# Fitting an antibody to a mycobacterial DUF1905 protein

How do you hold on to a surface that offers charged arginines, aromatic rings and bare backbone side by side? Each calls for different chemistry, and any polar group we bury must be compensated for the water it loses. That is the problem posed by this site on a DUF1905 domain-containing protein from Mycobacteriaceae.

Here is the target: MVTYRNPGPISFDAVIEKPDRPGAYVEFPFSSVELFGVRARVPVHVRFDDTVDYTGSLAPYGGRHILGVRKEIQDTLGKSHGDTVHVELSLDTDRAEVAED

And here is our starting binder, an antibody Fv: VH: QVQLVQSGAEVKKPGASVKVSCKASGYSITGDIMNWVRQAPGQGLEWMGWIVVEHGVIDYAQKVQGRVTMTADTSTSTAYMDLRSLRSDDTAVYYCARINIETSPRKMDVWGQGTTVTVSS VL: DIVMTQTPLSLSVTPGQPASISCKSSQSVENSDGVIFLYWYLQKPGQPPQLLIYEVSNRESGVPDRFSGSGSGTDFTLKISRVEAEDVGIYYCMQLYQPPITFGQGTKVEIK

Structure prediction before any mutation:
Amino acid sequence: MVTYRNPGPISFDAVIEKPDRPGAYVEFPFSSVELFGVRARVPVHVRFDDTVDYTGSLAPYGGRHILGVRKEIQDTLGKSHGDTVHVELSLDTDRAEVAED
Amino acid sequence: QVQLVQSGAEVKKPGASVKVSCKASGYSITGDIMNWVRQAPGQGLEWMGWIVVEHGVIDYAQKVQGRVTMTADTSTSTAYMDLRSLRSDDTAVYYCARINIETSPRKMDVWGQGTTVTVSS
Amino acid sequence: DIVMTQTPLSLSVTPGQPASISCKSSQSVENSDGVIFLYWYLQKPGQPPQLLIYEVSNRESGVPDRFSGSGSGTDFTLKISRVEAEDVGIYYCMQLYQPPITFGQGTKVEIK
């Protein structure tokens, strides 16, 4: 069982990446190890551009973590690859067991 | 017991398509990156691409870009690889292989049994 | 693309003798947290590849302790302390640091 550190809410701006690839994502610009204490998938609640809520995960992607920006989210935001989105995210404590520190 | 079970062997003519399935048993694929790796007769391993199942984010190897579609259906715990416009040099054994991202460490640990695809005129 | 280069491409080993396989990556496979994404697989005849070593030196569960991995930078080694008949097959190194995911050419290990 993986346990997580809860760093509280995190926000950042990121560019949606999908130049020649199906599926779009933003890169998580921080170390998940430093913030959440894990290398694994991090369950998160997300709000894009202060308007669109999404419950998902920061996913490992090679040596980094990414956050998917699904087509329905892109359509709702009116944004696609190359556009900047504001991301607010927090640990999903219903899915993530928090380590005692 | 975690297993990946693939669909059976296929014989195709050039220009046709093939869709290989990879069904997980003993767990849900939602927390996986599913890889597809092929091996031509007497040759090494060639990565074709992967799908982050939760997000639908995909990377394809450049050699098959434009001819391949990878999908996943979490309700049946099954991943698919559809290769179109088949050529004789697509003759290979096709493997699915998972990376579970719900835990550390990162590893491609469970492989399907392989699906032989033969493309001949 | 990260090119993985194995040497030798073929080994013929007397049973009970050691074997050593080199893998060199064309660039670093280490991320910002210091994790090195280098892996070793064995493909026995007629079987899918099976994971032996993950992240340079960690044995996968069920892998005998005669297998060991080491290395740093771009140079990595798999050692088999005493080759047994069941170890026959093709060994591959692999990097999982970034797409495209790439394998070495393979090293065929045979018993002579």

Every structure and binding effect we discuss is computed, and none has been tested by experiment. Numbering runs sequentially along each chain, and we compare each candidate with the running best, initially the starting design.

## Heavy-chain S104R

With heavy-chain S104R, this binder is predicted to grip the target far worse. Heavy-chain Ser104, in CDR-H3, only grazes target Arg39 and Ala40. The variant cannot be placed reliably on the target, so we have no new contacts to read. Plausibly, a long, positive side chain is unwelcome beside another arginine.

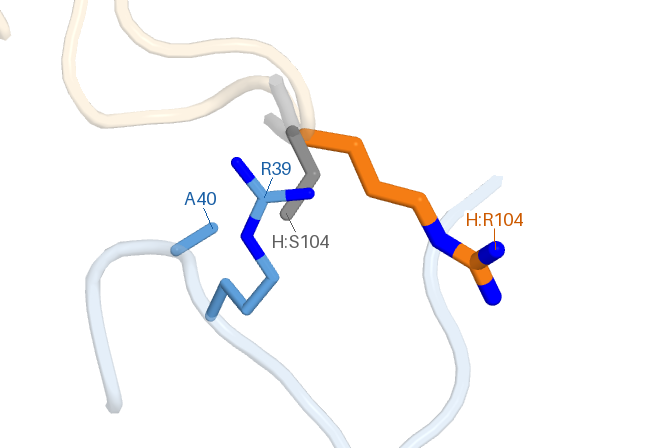
Heavy-chain S104R beside target Arg39 and Ala40, with the old side chain gray, the new one orange and the target residues blue. Here and below, any dashes link polar atoms that lie close in one sampled model; the text counts only contacts that most of the models share.

## Heavy-chain D59I

As a result of heavy-chain D59I, predicted affinity decreases sharply. This CDR-H2 aspartate hydrogen-bonds to target Tyr61. Isoleucine rests against Tyr61 and Pro19 but cannot supply that bond. Nearby binder backbone finds new bonds to target Gly23 and Asp20, which apparently do not make up for the missing carboxylate.

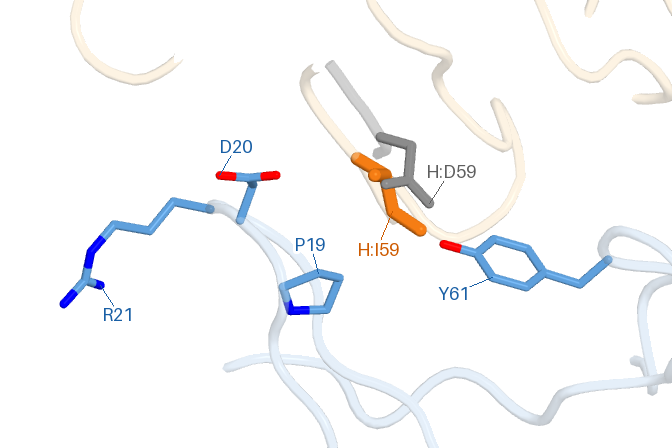
Heavy-chain D59I with target Pro19, Asp20, Arg21 and Tyr61.

## Heavy-chain H55T and S104V

The variant carrying heavy-chain H55T and S104V loses affinity in the model. In CDR-H2, heavy-chain His55 bonds to the backbone of target Ser57 and lies against Gly68. The shorter threonine hardly reaches the target, and heavy-chain Glu54 also loses its bond to that backbone. The valine, meanwhile, settles against target Arg39 and Ala40. We cannot assign the loss to either substitution alone.

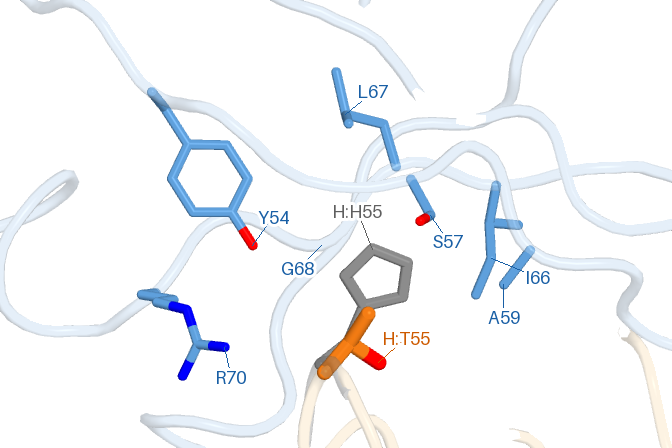
Heavy-chain H55T among target residues including Ser57, Gly68 and Arg70.

## Heavy-chain I58F and light-chain Y97L

Now the binder receives heavy-chain I58F and light-chain Y97L, and the predicted outcome for binding is an improvement. In CDR-H2, isoleucine's contact with target Pro22 gives way to phenylalanine against Asp20, with a backbone hydrogen bond to Tyr61. In CDR-L3, leucine gives up tyrosine's packing against target Gly63 but keeps the backbone-to-backbone bond, which needs no ring. Either substitution could be responsible, and both enter the running best.

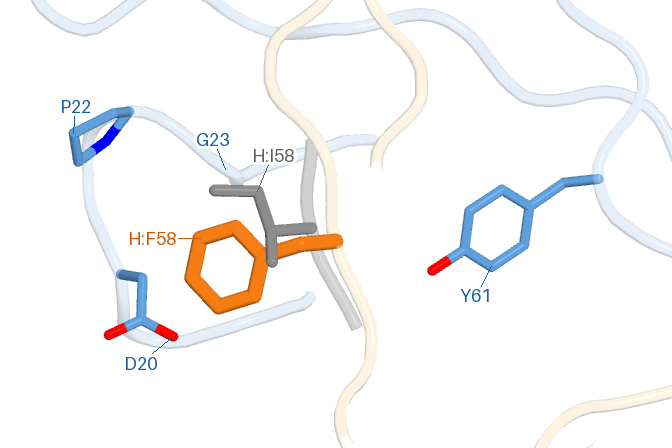
Heavy-chain I58F with target Asp20, Pro22, Gly23 and Tyr61.

## Heavy-chain E54Q

According to the structural model, heavy-chain E54Q greatly decreases binding to the target. This CDR-H2 glutamate forms a salt bridge with target Arg41 and a hydrogen bond with Ser57. Glutamine has nearly the same shape without the charge, and the variant has no dependable binding arrangement. That suggests the charge matters.

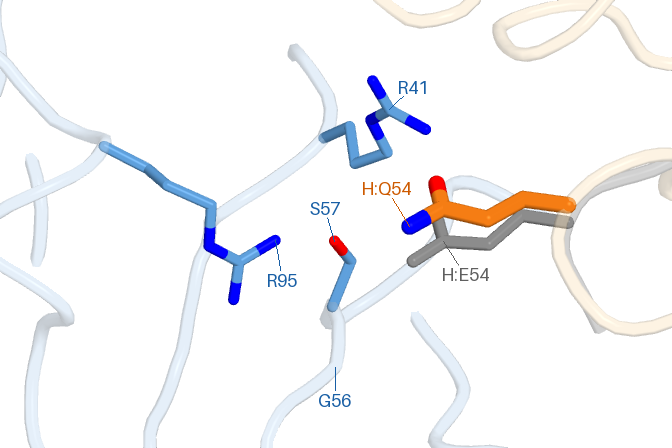
Heavy-chain E54Q, laid onto the earlier design's pose, near target Arg41, Gly56, Ser57 and Arg95.

## Heavy-chain I33L and light-chain P99R

According to the prediction, the candidate with heavy-chain I33L and light-chain P99R binds worse than the running best. In CDR-H1, leucine skims target Pro60 just as isoleucine does. In CDR-L3, proline scarcely meets target Tyr61, whereas arginine leans on it and bonds to Tyr25, but also approaches the positive Arg64. Heavy-chain His55 loses its packing against target Gly68. Repulsion may outweigh the new contacts, though the substitutions are not tested separately.

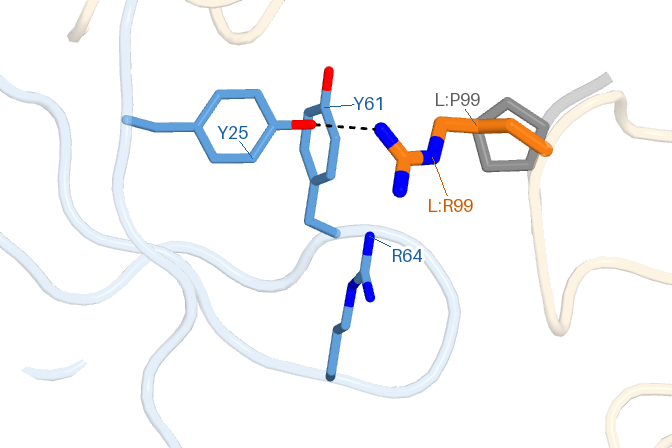
Light-chain P99R with target Tyr25, Tyr61 and Arg64.

## Heavy-chain G31Y

With heavy-chain G31Y, this binder is expected to grip the target better. Glycine at this CDR-H1 position hardly meets target Arg41, while tyrosine lies against it. An aromatic ring suits arginine's flat, charged end, which may explain the gain. Around it, heavy-chain His55 adds contacts with target Tyr54 and Leu67, and heavy-chain Glu54 regains its bond to the Ser57 backbone. Notice that the gain comes even though target Arg41 loses its salt bridge with that glutamate and its packing with heavy-chain Glu102. We carry the tyrosine forward.

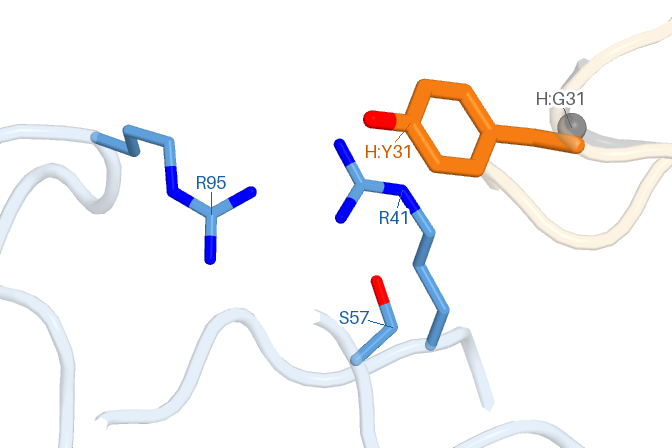
Heavy-chain G31Y with target Arg41, Ser57 and Arg95.

## Heavy-chain F58D

After heavy-chain F58D, computed affinity holds. In the running best, the phenylalanine now touches target Asp20 and Gly23, and its backbone bonds to Lys18 and Tyr61. Aspartate makes only glancing contacts, while heavy-chain Glu54 gains a bond to target Tyr54. The ring seems dispensable here, but with no clear gain, phenylalanine stays.

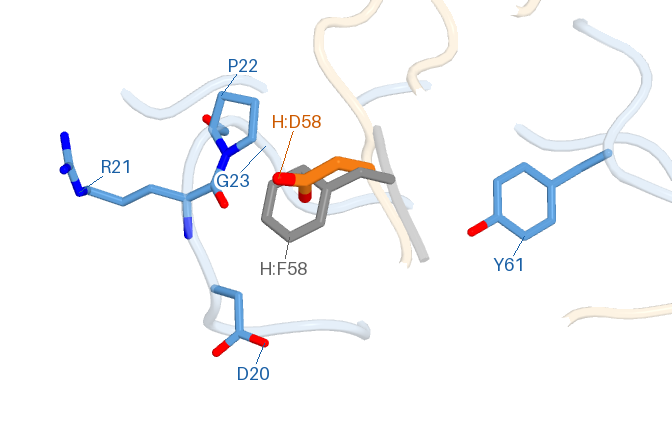
Heavy-chain F58D with target Asp20, Arg21, Pro22, Gly23 and Tyr61.

## Heavy-chain I101T

The heavy-chain I101T variant gains predicted affinity. In CDR-H3, isoleucine pairs its backbone with that of target Arg41 and presses against Arg41, Ala59 and Pro60. Threonine keeps only the backbone bond and the Pro60 contact. Elsewhere, heavy-chain Ser104 gains hydrogen bonds with target Arg39, and heavy-chain Glu54 bonds to target Tyr54. A smaller, more polar residue perhaps lets the loop settle better along this charged stretch. This becomes the running best.

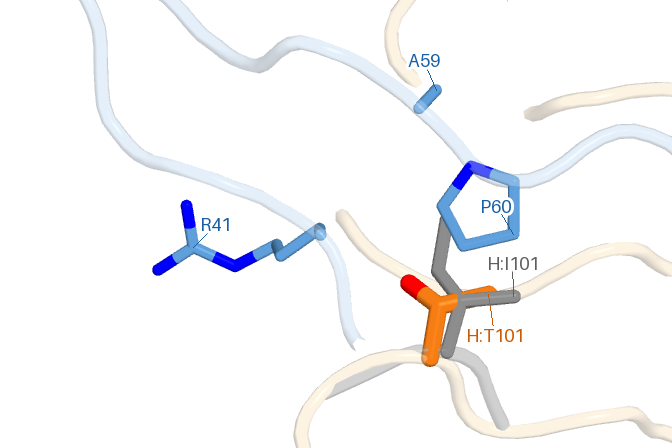
Heavy-chain I101T with target Arg41, Ala59 and Pro60.

## Heavy-chain F58V and light-chain N31R

Next come heavy-chain F58V and light-chain N31R, and the modelled outcome for binding is a steep decline. Valine trades phenylalanine's contacts with target Lys18 and Gly23 for Arg21 and Pro22. In CDR-L1, arginine loses asparagine's bond to the target Gly63 backbone and brings positive charge close to Arg39. Also lost are the salt bridge from heavy-chain Asp59 to target Lys18 and the bond from heavy-chain Trp50 to target Tyr61. Repulsion is a reasonable suspect, but either substitution may contribute.

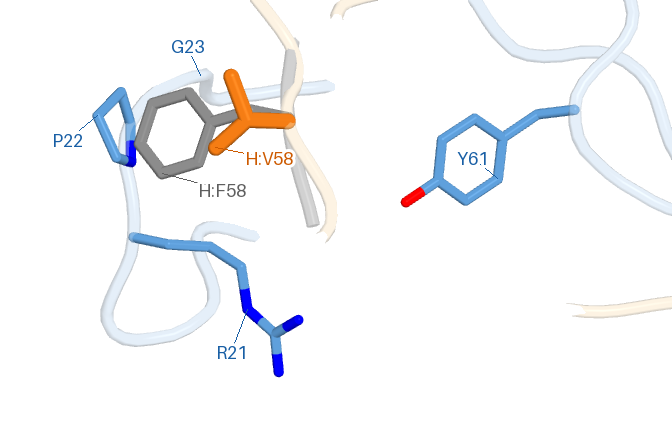
Heavy-chain F58V with target Arg21, Pro22, Gly23 and Tyr61.

## Light-chain F37N

According to the structural model, light-chain F37N decreases binding. This CDR-L1 phenylalanine covers target Gly63, where the absence of a side chain lets a ring approach the backbone. Asparagine finds no lasting contact, and bonds from heavy-chain Trp50 to target Tyr61 and from heavy-chain Ser104 to target Arg39 disappear. The ring may therefore support the heavy-chain loops as well.

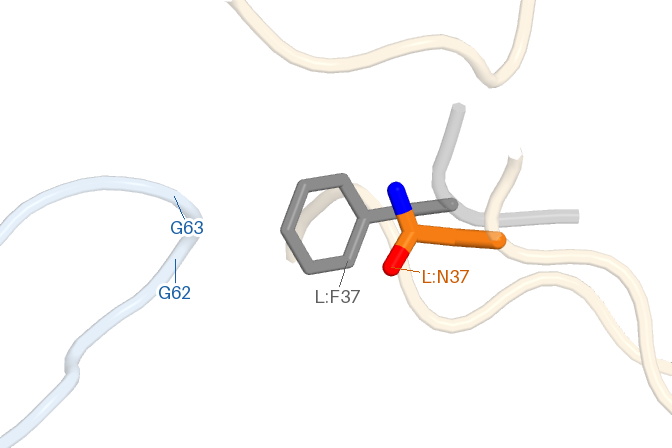
Light-chain F37N with target Gly62 and Gly63.

## Heavy-chain E54Y

According to the prediction, the heavy-chain E54Y variant binds far worse than the running best. Glutamate here hydrogen-bonds to target Tyr54 and Ser57 and, through its backbone, to Arg70. Tyrosine merely rests on target Gly56 and Ser57, and heavy-chain Ser104 loses its bonds with target Arg39. A salt bridge gained between heavy-chain Glu102 and target Arg41 does not rescue the candidate. Bulk appears a poor replacement for a carboxylate here.

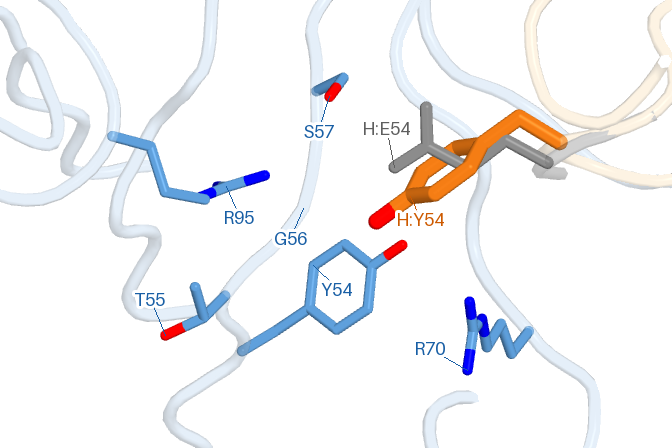
Heavy-chain E54Y among target residues including Tyr54, Gly56, Ser57 and Arg70.

## Heavy-chain E54Q in the current background

With heavy-chain E54Q, now alongside heavy-chain Tyr31 and Thr101, the binder is again predicted to grip far worse. This time we can inspect the contacts. Of glutamate's hydrogen bonds, glutamine retains only that to the target Ser57 side chain, and the binder's bonds to target Lys18 and Arg39 suffer too. The glutamate has no salt bridge in this background, so its charge may instead strengthen hydrogen bonds or attract nearby arginines at a distance.

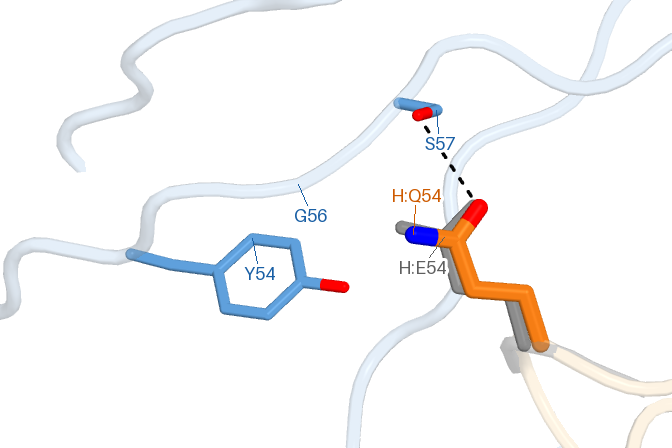
Heavy-chain E54Q with target Tyr54, Gly56 and Ser57.

## Heavy-chain P105S

Following heavy-chain P105S, predicted affinity holds. Proline and serine both just brush target Arg39 from CDR-H3, and a contact between heavy-chain Val57 and target Gly23 goes without evident cost. The loop seems not to need proline's rigidity, and the running best is unchanged.

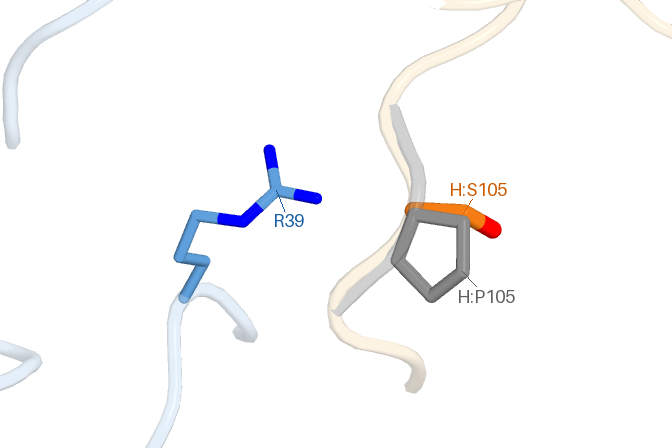
Heavy-chain P105S beside target Arg39.

## Heavy-chain H55L

The heavy-chain H55L variant keeps its affinity in the model. Histidine touches target Tyr54, Leu67 and Gly68 and bonds to the backbones of Ser57 and Gly68. Leucine instead nestles against target Ala59 and Ile66, so hydrophobic packing may compensate. Heavy-chain Glu54 also sheds its bonds to target Tyr54 and the Ser57 backbone, a hint that those bonds alone do not explain its importance. Histidine stays.

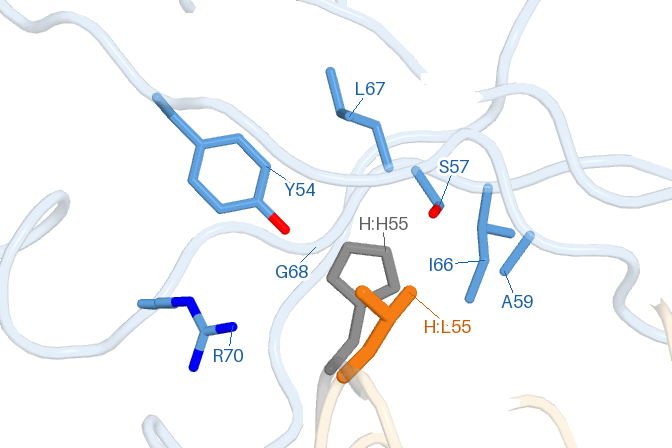
Heavy-chain H55L among target residues including Ser57, Ala59, Ile66 and Gly68.

## Light-chain N31W

The binder receives light-chain N31W, and the predicted outcome for binding is essentially no change. Tryptophan preserves asparagine's bond to the target Gly63 backbone and its packing there, and adds contact with Arg64. Light-chain Asp33 exchanges its bond to target Ser31 for a salt bridge with Arg39 and leaves the like-charged Glu34, while heavy-chain Ser104 loses a bond to target Arg39. These shifts may simply cancel, and asparagine stays.

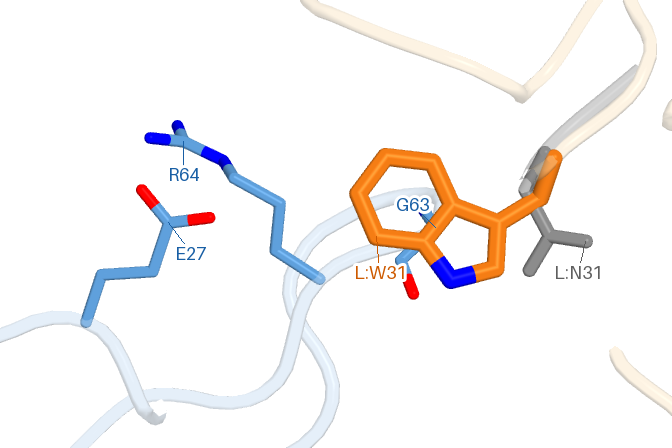
Light-chain N31W with target Glu27, Gly63 and Arg64.

## Heavy-chain G31Y, I58F and I101T with light-chain Y97L

The best design of the series combines these substitutions: VH: QVQLVQSGAEVKKPGASVKVSCKASGYSITYDIMNWVRQAPGQGLEWMGWIVVEHGVFDYAQKVQGRVTMTADTSTSTAYMDLRSLRSDDTAVYYCARINTETSPRKMDVWGQGTTVTVSS VL: DIVMTQTPLSLSVTPGQPASISCKSSQSVENSDGVIFLYWYLQKPGQPPQLLIYEVSNRESGVPDRFSGSGSGTDFTLKISRVEAEDVGIYYCMQLLQPPITFGQGTKVEIK

It is predicted to bind far better than the start, and its interface is modelled with confidence.

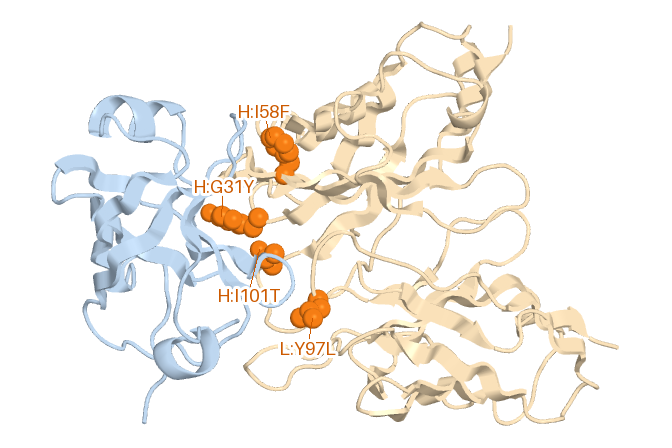
The whole final complex, with the target pale blue, the binder pale orange and the side chains that differ from the start as orange spheres.

So what does this target want? In CDR-H2, the predictions favor acidic side chains: heavy-chain Glu54 facing target Ser57, and heavy-chain Asp59 facing target Lys18 and Tyr61. Heavy-chain Trp50, Val52 and Val57 also surround Tyr61, although no candidate varies them. The predictions further favor aromatic rings at heavy-chain 31, against target Arg41, and light-chain 37, against target Gly63. In CDR-H3, they favor the small, polar heavy-chain Thr101 and Ser104 along the target backbone from Arg39 to Arg41.

There is more freedom at heavy-chain 55, 58 and 105 and light-chain 31, each of which accepts a quite different residue. What the predictions counsel against is removing either of those acids, giving up the ring at light-chain 37 and, more tentatively, placing arginine beside target Arg39 or Arg64.